Mutating a minibinder against YedW

The target is the putative transcriptional regulatory protein YedW from the Patescibacteria group, possibly a single domain of it.

Target sequence: MEKIPVLLIEDDAFLAKIYAQKLEDEGFDVSLASNGEDGLKLALREPPACVLLDILLPGADGFEILQKMKAEQALVKVPVVIISNLGQREDVQKAMSAGAAGYLIKAHSLPQDVARKVKEILKMG

Starting minibinder: DRKIEILETLKDDYKEVIEGIDPEEREEIRRDFINYLRKLILQWSEDEEEFRKIKKVAEELLKDMEKDIAEEVMEMLEEVEKEIEERENQ

Predicted complex (target, then binder):
Amino acid sequence: MEKIPVLLIEDDAFLAKIYAQKLEDEGFDVSLASNGEDGLKLALREPPACVLLDILLPGADGFEILQKMKAEQALVKVPVVIISNLGQREDVQKAMSAGAAGYLIKAHSLPQDVARKVKEILKMG
Amino acid sequence: DRKIEILETLKDDYKEVIEGIDPEEREEIRRDFINYLRKLILQWSEDEEEFRKIKKVAEELLKDMEKDIAEEVMEMLEEVEKEIEERENQ
Repeated sequence: MEKIPVLLIEDDAFLAKIYAQKLEDEGFDVSLASNGEDGLKLALREPPACVLLDILLPGADGFEILQKMKAEQALVKVPVVIISNLGQREDVQKAMSAGAAGYLIKAHSLPQDVARKVKEILKMG
Repeated sequence: DRKIEILETLKDDYKEVIEGIDPEEREEIRRDFINYLRKLILQWSEDEEEFRKIKKVAEELLKDMEKDIAEEVMEMLEEVEKEIEERENQ
């Protein structure tokens, strides 16, 4: 069975397992990276159908990682969904202006909302 | 109400995750779970009144958790309470 590949870039081990579980329950094949640079490398080697990117990563600005992905010809058409506790209008606008396909505020979202958002972005019925 | 649903879901997800992993991974998962809860509760708590409402819900949910993790979350809640009190004294 061929599963749709999703890359999750999240440094919190608890959230990474929860989000991966919810996505796998919906039939996605999840790859995990705990930092932005490793996530970018994985995406370039095997471009996923969708990237979930936590904007608050240690060591690297998540907005910078988003910009790098959108600057890569191999990744420019891959939708990137931002997941973050940051929910101020300015943060959301910055992500969307940089080319994010969507934005999920963790503090307002159930863990299963991640899978629903990916399905929405990929136009799955 | 949404916050309550999120807390309940995270509690249930934590219990499922912790049972499904090797013991050597459990400390990292526990630490990250508590850190994530701290961030959420601080973000939701605009003042002491809001914090007390959230704390009451959290304390009720802790009754369904193992003693060790429940004690750590209670300690975290006490730390958050002090931090919120300090914000209001500025």

All structures and outcomes here were computed, with each verdict resting on a model's assessment of the predicted interface and none on a laboratory measurement.

The first candidate was E16K+E25R+F33M. Binder E16 had hydrogen-bonded to target Q21, E25 had grazed target K17, and F33 had packed against target F14. Predicted affinity decreased sharply from that of the starting design. Neither new basic residue held a contact, although M33 still reached F14. Positive charge near target K17 may have been unwelcome, and methionine may have been a poor substitute for a ring.

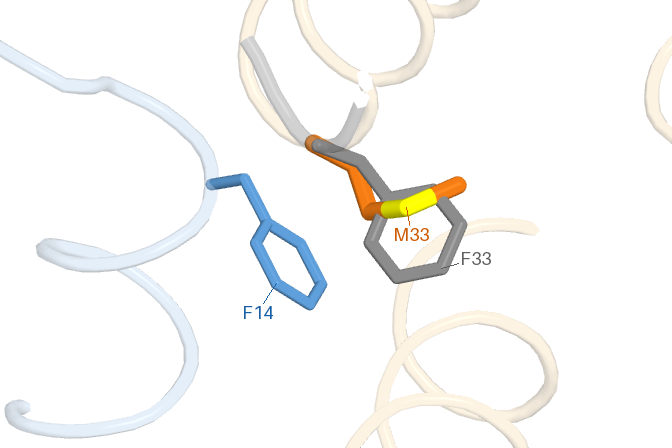
F33M beside target F14, with the old side chain gray, the new one orange and target residues blue, as in all the close-ups. These views use one predicted model apiece and draw its polar contacts as dashes; the text follows the consensus of the predictions, so the two can differ.

E5M+I29L changed binder E5, which lay against target L110, and I29, which covered target A13, F14 and K17. It scored below the starting design. M5 stayed on L110, but L29 lost A13, and binder R2 came off L110. Moving the side-chain branch at position 29 may have loosened the fit.

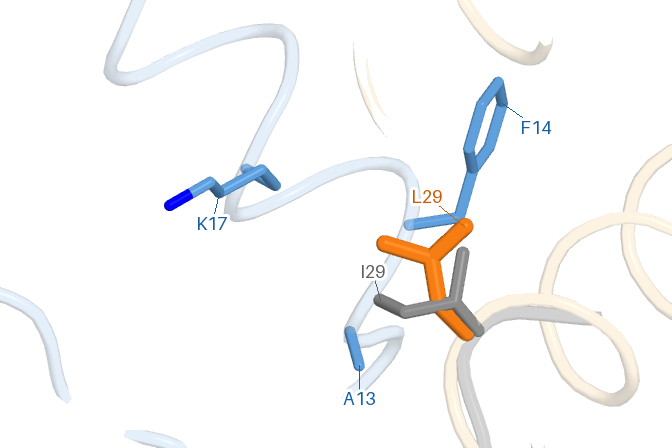
I29L with target A13, F14 and K17.

In E5Y+Y14L, the binder gave up the glutamate on target L110 and the tyrosine on target F14. The model judged it far less likely to bind and could not place it with confidence. That left no contacts to interpret, though the loss of a ring beside F14 was a plausible cause.

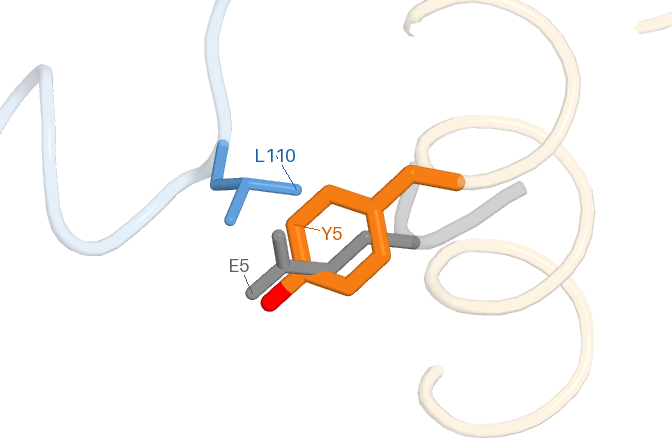
E5Y near target L110.

Next came G20Q+Y36H+Q43A. Binder G20 had no stable contact, Y36 packed on target L15 and K106, and Q43 hydrogen-bonded to the backbone of target N85. Predicted affinity increased, and this candidate became the current lead. H36 kept the tyrosine's partners, Q20 brushed target Q21, and A43 lost the hydrogen bond. Binder R2 was also no longer close to the like charge of target R116. Replacing glycine may have steadied the first helix, but no single mutation could be credited.

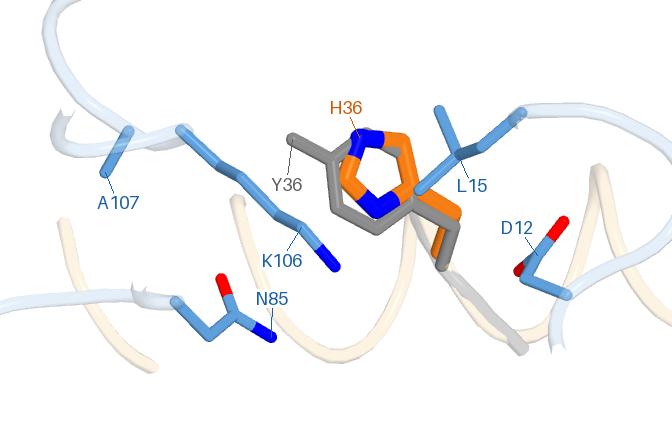
Y36H among target D12, L15, N85, K106 and A107.

E5V+T9I+L10F altered the binder's first helix, where E5 touched target L110, T9 touched P111 and L10 touched F14. It scored far below the current lead. F10 spread across target F14, L15, I18 and P111, while I9 shifted to L110 and V5 hardly reached it. Binder D13 lost its salt bridge to target K22, and E16 its hydrogen bond to target Q21. The bulky ring may have gained its packing by displacing the helix.

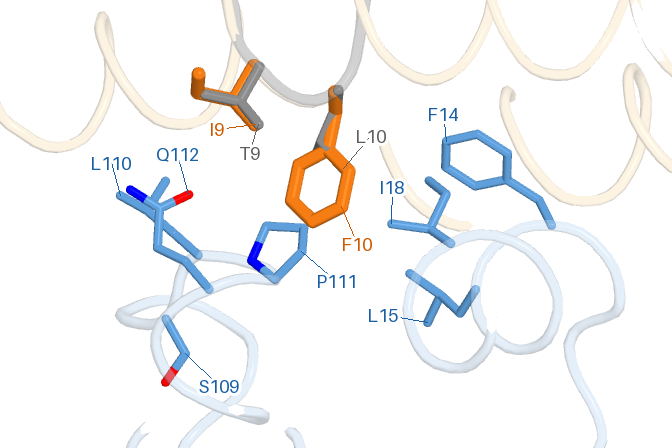
L10F and T9I with target F14, L15, I18 and the S109 to Q112 stretch.

L40V+A43I involved binder L40, which rested on target A107, and A43, which had no steady partner. The model found this candidate more likely to bind, so it became the current lead, with Q20 and H36 retained. V40 still met A107, and I43 now packed on both A107 and target N85. On the binder's first helix, T9 moved from target P111 to L110, and D13 gained target F14 while losing the K22 salt bridge. Isoleucine probably filled space that alanine had left empty, perhaps helped by the shorter neighbor at 40.

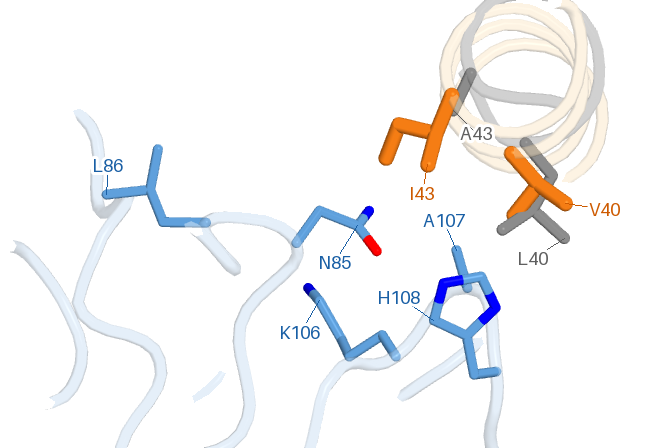
L40V and A43I with target N85, L86, K106, A107 and H108.

R2Q+F33Y+V40A followed. Binder R2 had hydrogen-bonded to the backbone of target H108, packed on L110 and formed a salt bridge with D113, while F33 sat on target F14 and V40 on A107. Predicted affinity decreased steeply. Q2 preserved only the backbone hydrogen bond, and neither Y33 nor A40 held a contact. Glutamine lacks arginine's charge and alanine lacks valine's reach, so several anchors probably weakened together.

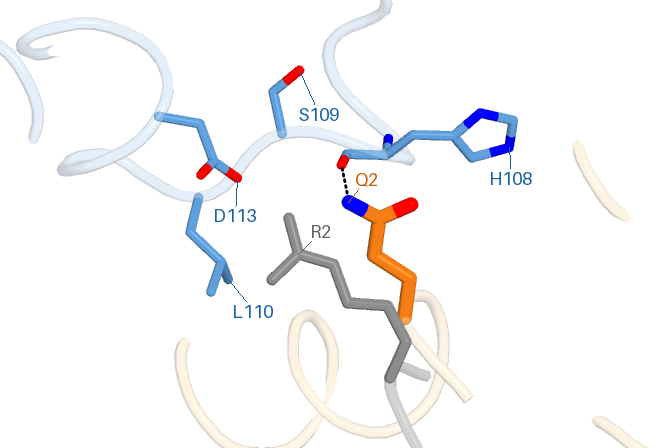
R2Q beside target H108, S109, L110 and D113.

E5M+K39S replaced the binder glutamate on target L110 and a lysine that only skimmed target N85. It scored about level with the current lead and was not kept. Both new residues reproduced the old contacts, suggesting that neither charge mattered much. This also made I29L the likelier culprit in E5M+I29L, although the backgrounds differed.

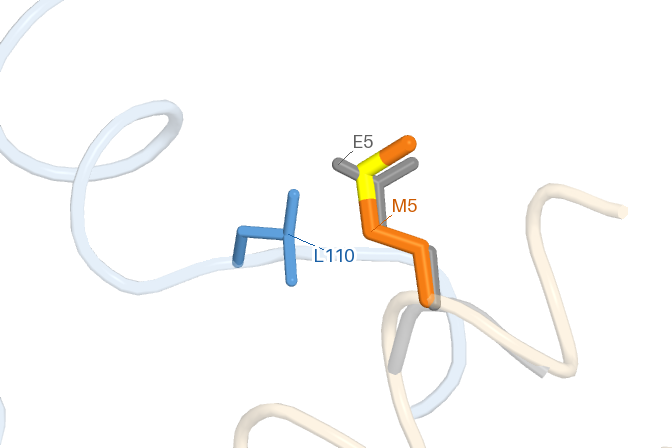
E5M against target L110.

R2M+I29T exchanged the binder arginine that engaged target H108, L110 and D113, along with the isoleucine over target A13, F14 and K17. By the model, binding became much less likely. M2 retained the L110 packing but neither polar bond, and T29 made only glancing contact with F14 and K17. Binder L10 and D13 also left F14. The D13 salt bridge to target K22 returned, but apparently could not compensate.

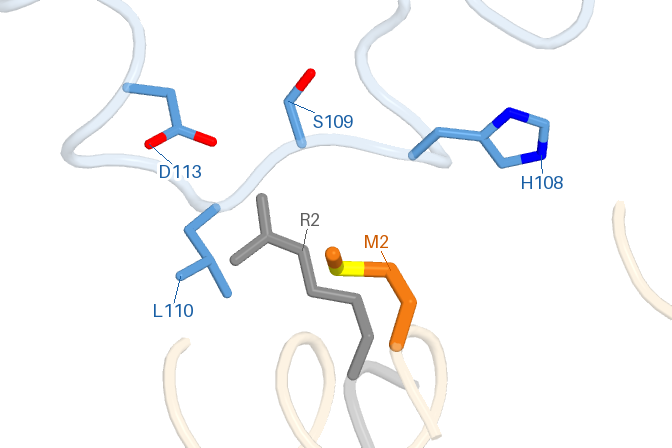
R2M with target H108, S109, L110 and D113.

In I6V+D32H+F33W, binder I6 had packed on target H108 and L110, and F33 on target F14. Binder D32 had sat against the like-charged target D12 while hydrogen-bonding to the backbone of A13. The candidate fell far below the current lead. V6 barely reached the target, and H32 kept its packing but lost the hydrogen bond. W33 stayed on F14, but binder V17 took the place of Y14 as a partner for that ring, hinting that tryptophan had rearranged its surroundings.

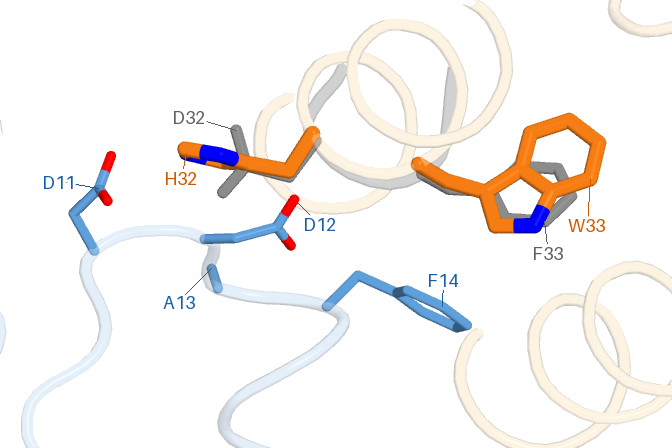
D32H and F33W with target D11, D12, A13 and F14.

R2V+I29P changed the binder arginine paired with target D113 and the isoleucine spanning target A13, F14 and K17. Predicted affinity decreased greatly, and no reliable binding pose emerged. Valine cannot form arginine's polar bonds, and proline could have disrupted the second helix, so either might have been responsible.

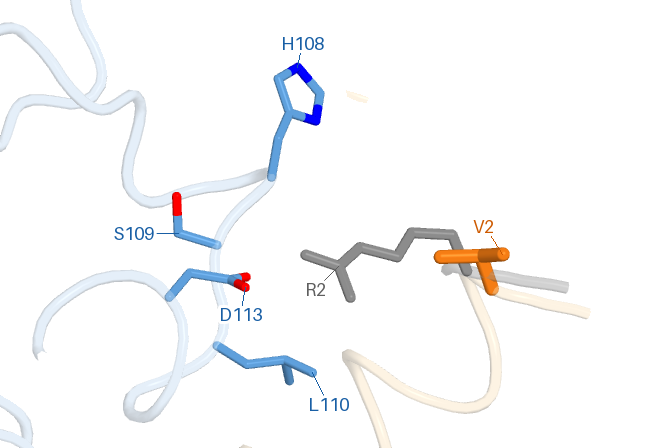
R2V, laid onto the current lead's pose, with target H108, S109, L110 and D113.

D13Y+I21W+E28Y put aromatic rings where binder D13 touched target F14 and I18, I21 touched K17, and E28 touched A13. The model rated it much less likely to bind. Y13 added target P111 to its partners, W21 stayed on K17, and Y28 lost contact. These modest changes did not explain so large a drop.

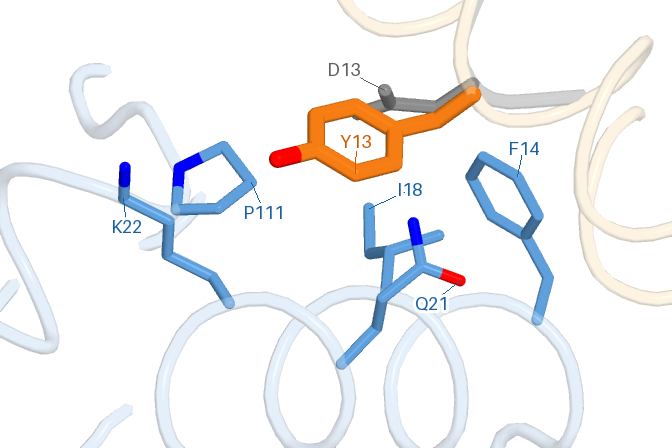
D13Y among target F14, I18, Q21, K22 and P111.

L10V+D32R+V40M altered binder L10 on target F14, D32 beside target D12 and A13, and V40 on target A107. It scored far below the current lead. V10 and M40 kept their partners, and R32 formed a salt bridge with target D11. However, the hydrogen bond to the A13 backbone disappeared, binder E28 left A13, and binder D13 left F14. Charge reversal looks attractive beside an acidic loop, but the aspartate's local fit may have mattered more.

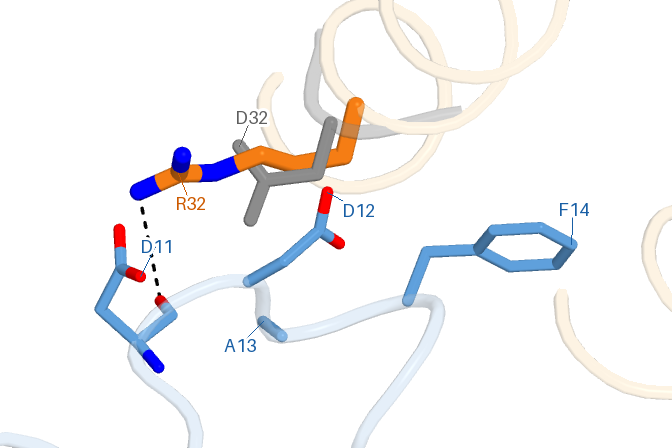
D32R with target D11, D12, A13 and F14.

With L10I+I21R, the mutated binder residues were the leucine on target F14 and the loop isoleucine on target K17. Predicted affinity decreased markedly. Both replacements barely met those partners, and binder E28 and I29 lost target A13, although H36 gained a hydrogen bond to target D12. Isoleucine may have been the wrong shape for position 10, and arginine brought positive charge toward a lysine.

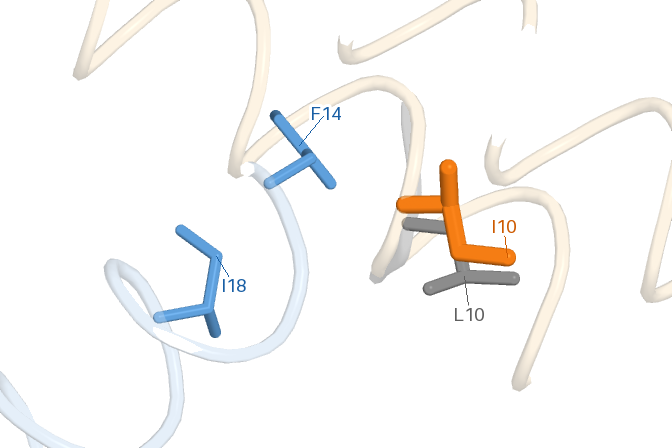
L10I next to target F14 and I18.

D13F+Y14F+I43V changed binder D13, which touched target F14 and I18, binder Y14, also on target F14, and I43, on target N85 and A107. The modelled likelihood of binding dropped sharply, and the complex had no dependable pose. The cause remained unresolved, though bulk at position 13 was a suspect shared with the D13Y candidate.

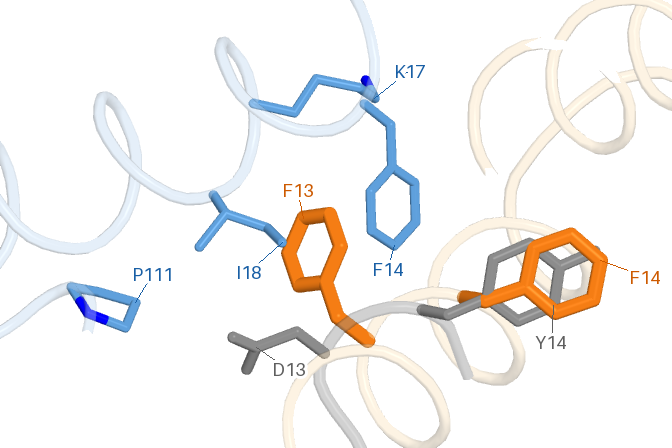
Binder mutations D13F and Y14F with target F14, K17, I18 and P111.

E5L+D13S+P23E replaced binder E5 on target L110, D13 on target F14 and I18, and P23, which had no lasting contact. Predicted affinity was essentially unchanged, and the current lead stayed. L5 and S13 maintained the old packing, while binder E25 gained a salt bridge to target K17. Position 13 apparently could manage with a small, uncharged side chain.

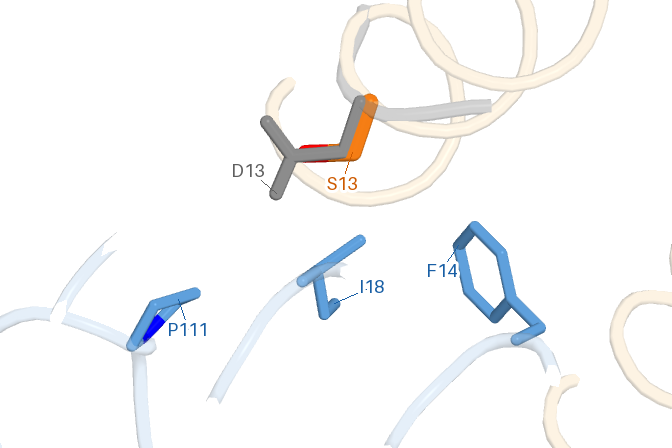
D13S with target F14, I18 and P111.

R2N+L10M+I21W changed the binder arginine on target H108, L110 and D113, the leucine on F14 and the isoleucine on K17. This candidate scored far below the current lead. N2 made no stable contact, M10 only grazed F14, and W21 remained on K17. Asparagine was probably too short to do arginine's work, with looser packing at F14 perhaps adding to the cost.

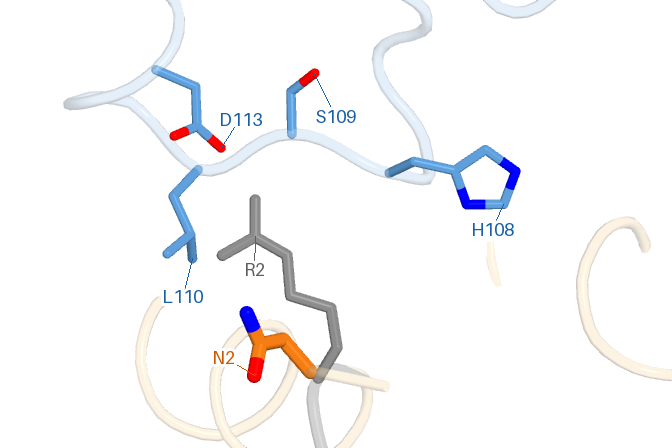
R2N near target H108, S109, L110 and D113.

R2M+F33Q removed the binder arginine that bridged to target D113 and the phenylalanine against target F14. The model considered it far less likely to bind and settled on no trustworthy arrangement. Losing a charge pair at one site while putting a polar amide against a hydrophobic ring at another was a plausible explanation.

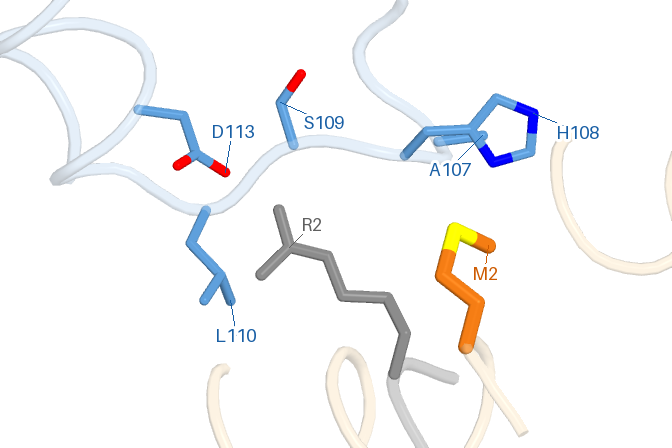
R2M, laid onto the current lead's pose, with target A107, H108, S109, L110 and D113.

The best design overall was the lead produced by L40V+A43I. It differed from the start by G20Q+Y36H+L40V+Q43I, scored above it, and had a confidently predicted interface.

Final minibinder: DRKIEILETLKDDYKEVIEQIDPEEREEIRRDFINHLRKVILIWSEDEEEFRKIKKVAEELLKDMEKDIAEEVMEMLEEVEKEIEERENQ

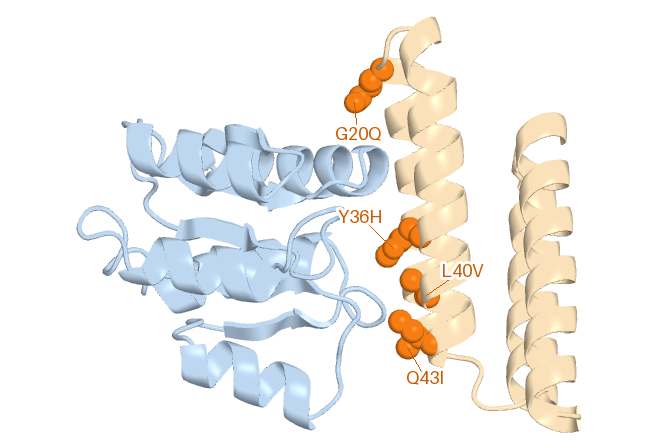
The whole final complex, with the target pale blue, the binder pale orange and side chains that differ from the start as orange spheres.

The predictions favored a binder that enclosed target F14 with leucine at 10, tyrosine at 14, isoleucine at 29 and phenylalanine at 33. They also favored arginine at 2 to engage target H108, L110 and D113, isoleucine at 6 on the same loop, isoleucine at 21 against target K17, and aspartate at 32 for the target A13 backbone. Every candidate that changed one of these scored lower, although mutations always came in groups, so their individual importance remained an inference.

The predicted gains came with glutamine at binder position 20, histidine at 36 against target L15, and branched hydrophobic residues at 40 and 43 around target A107 and N85. Position 5 tolerated methionine or leucine, and positions 13 and 39 tolerated serine. The predictions argued against adding bulk or reshaping side chains around target F14, placing positive charge near target K17, and giving up the arginine at binder position 2.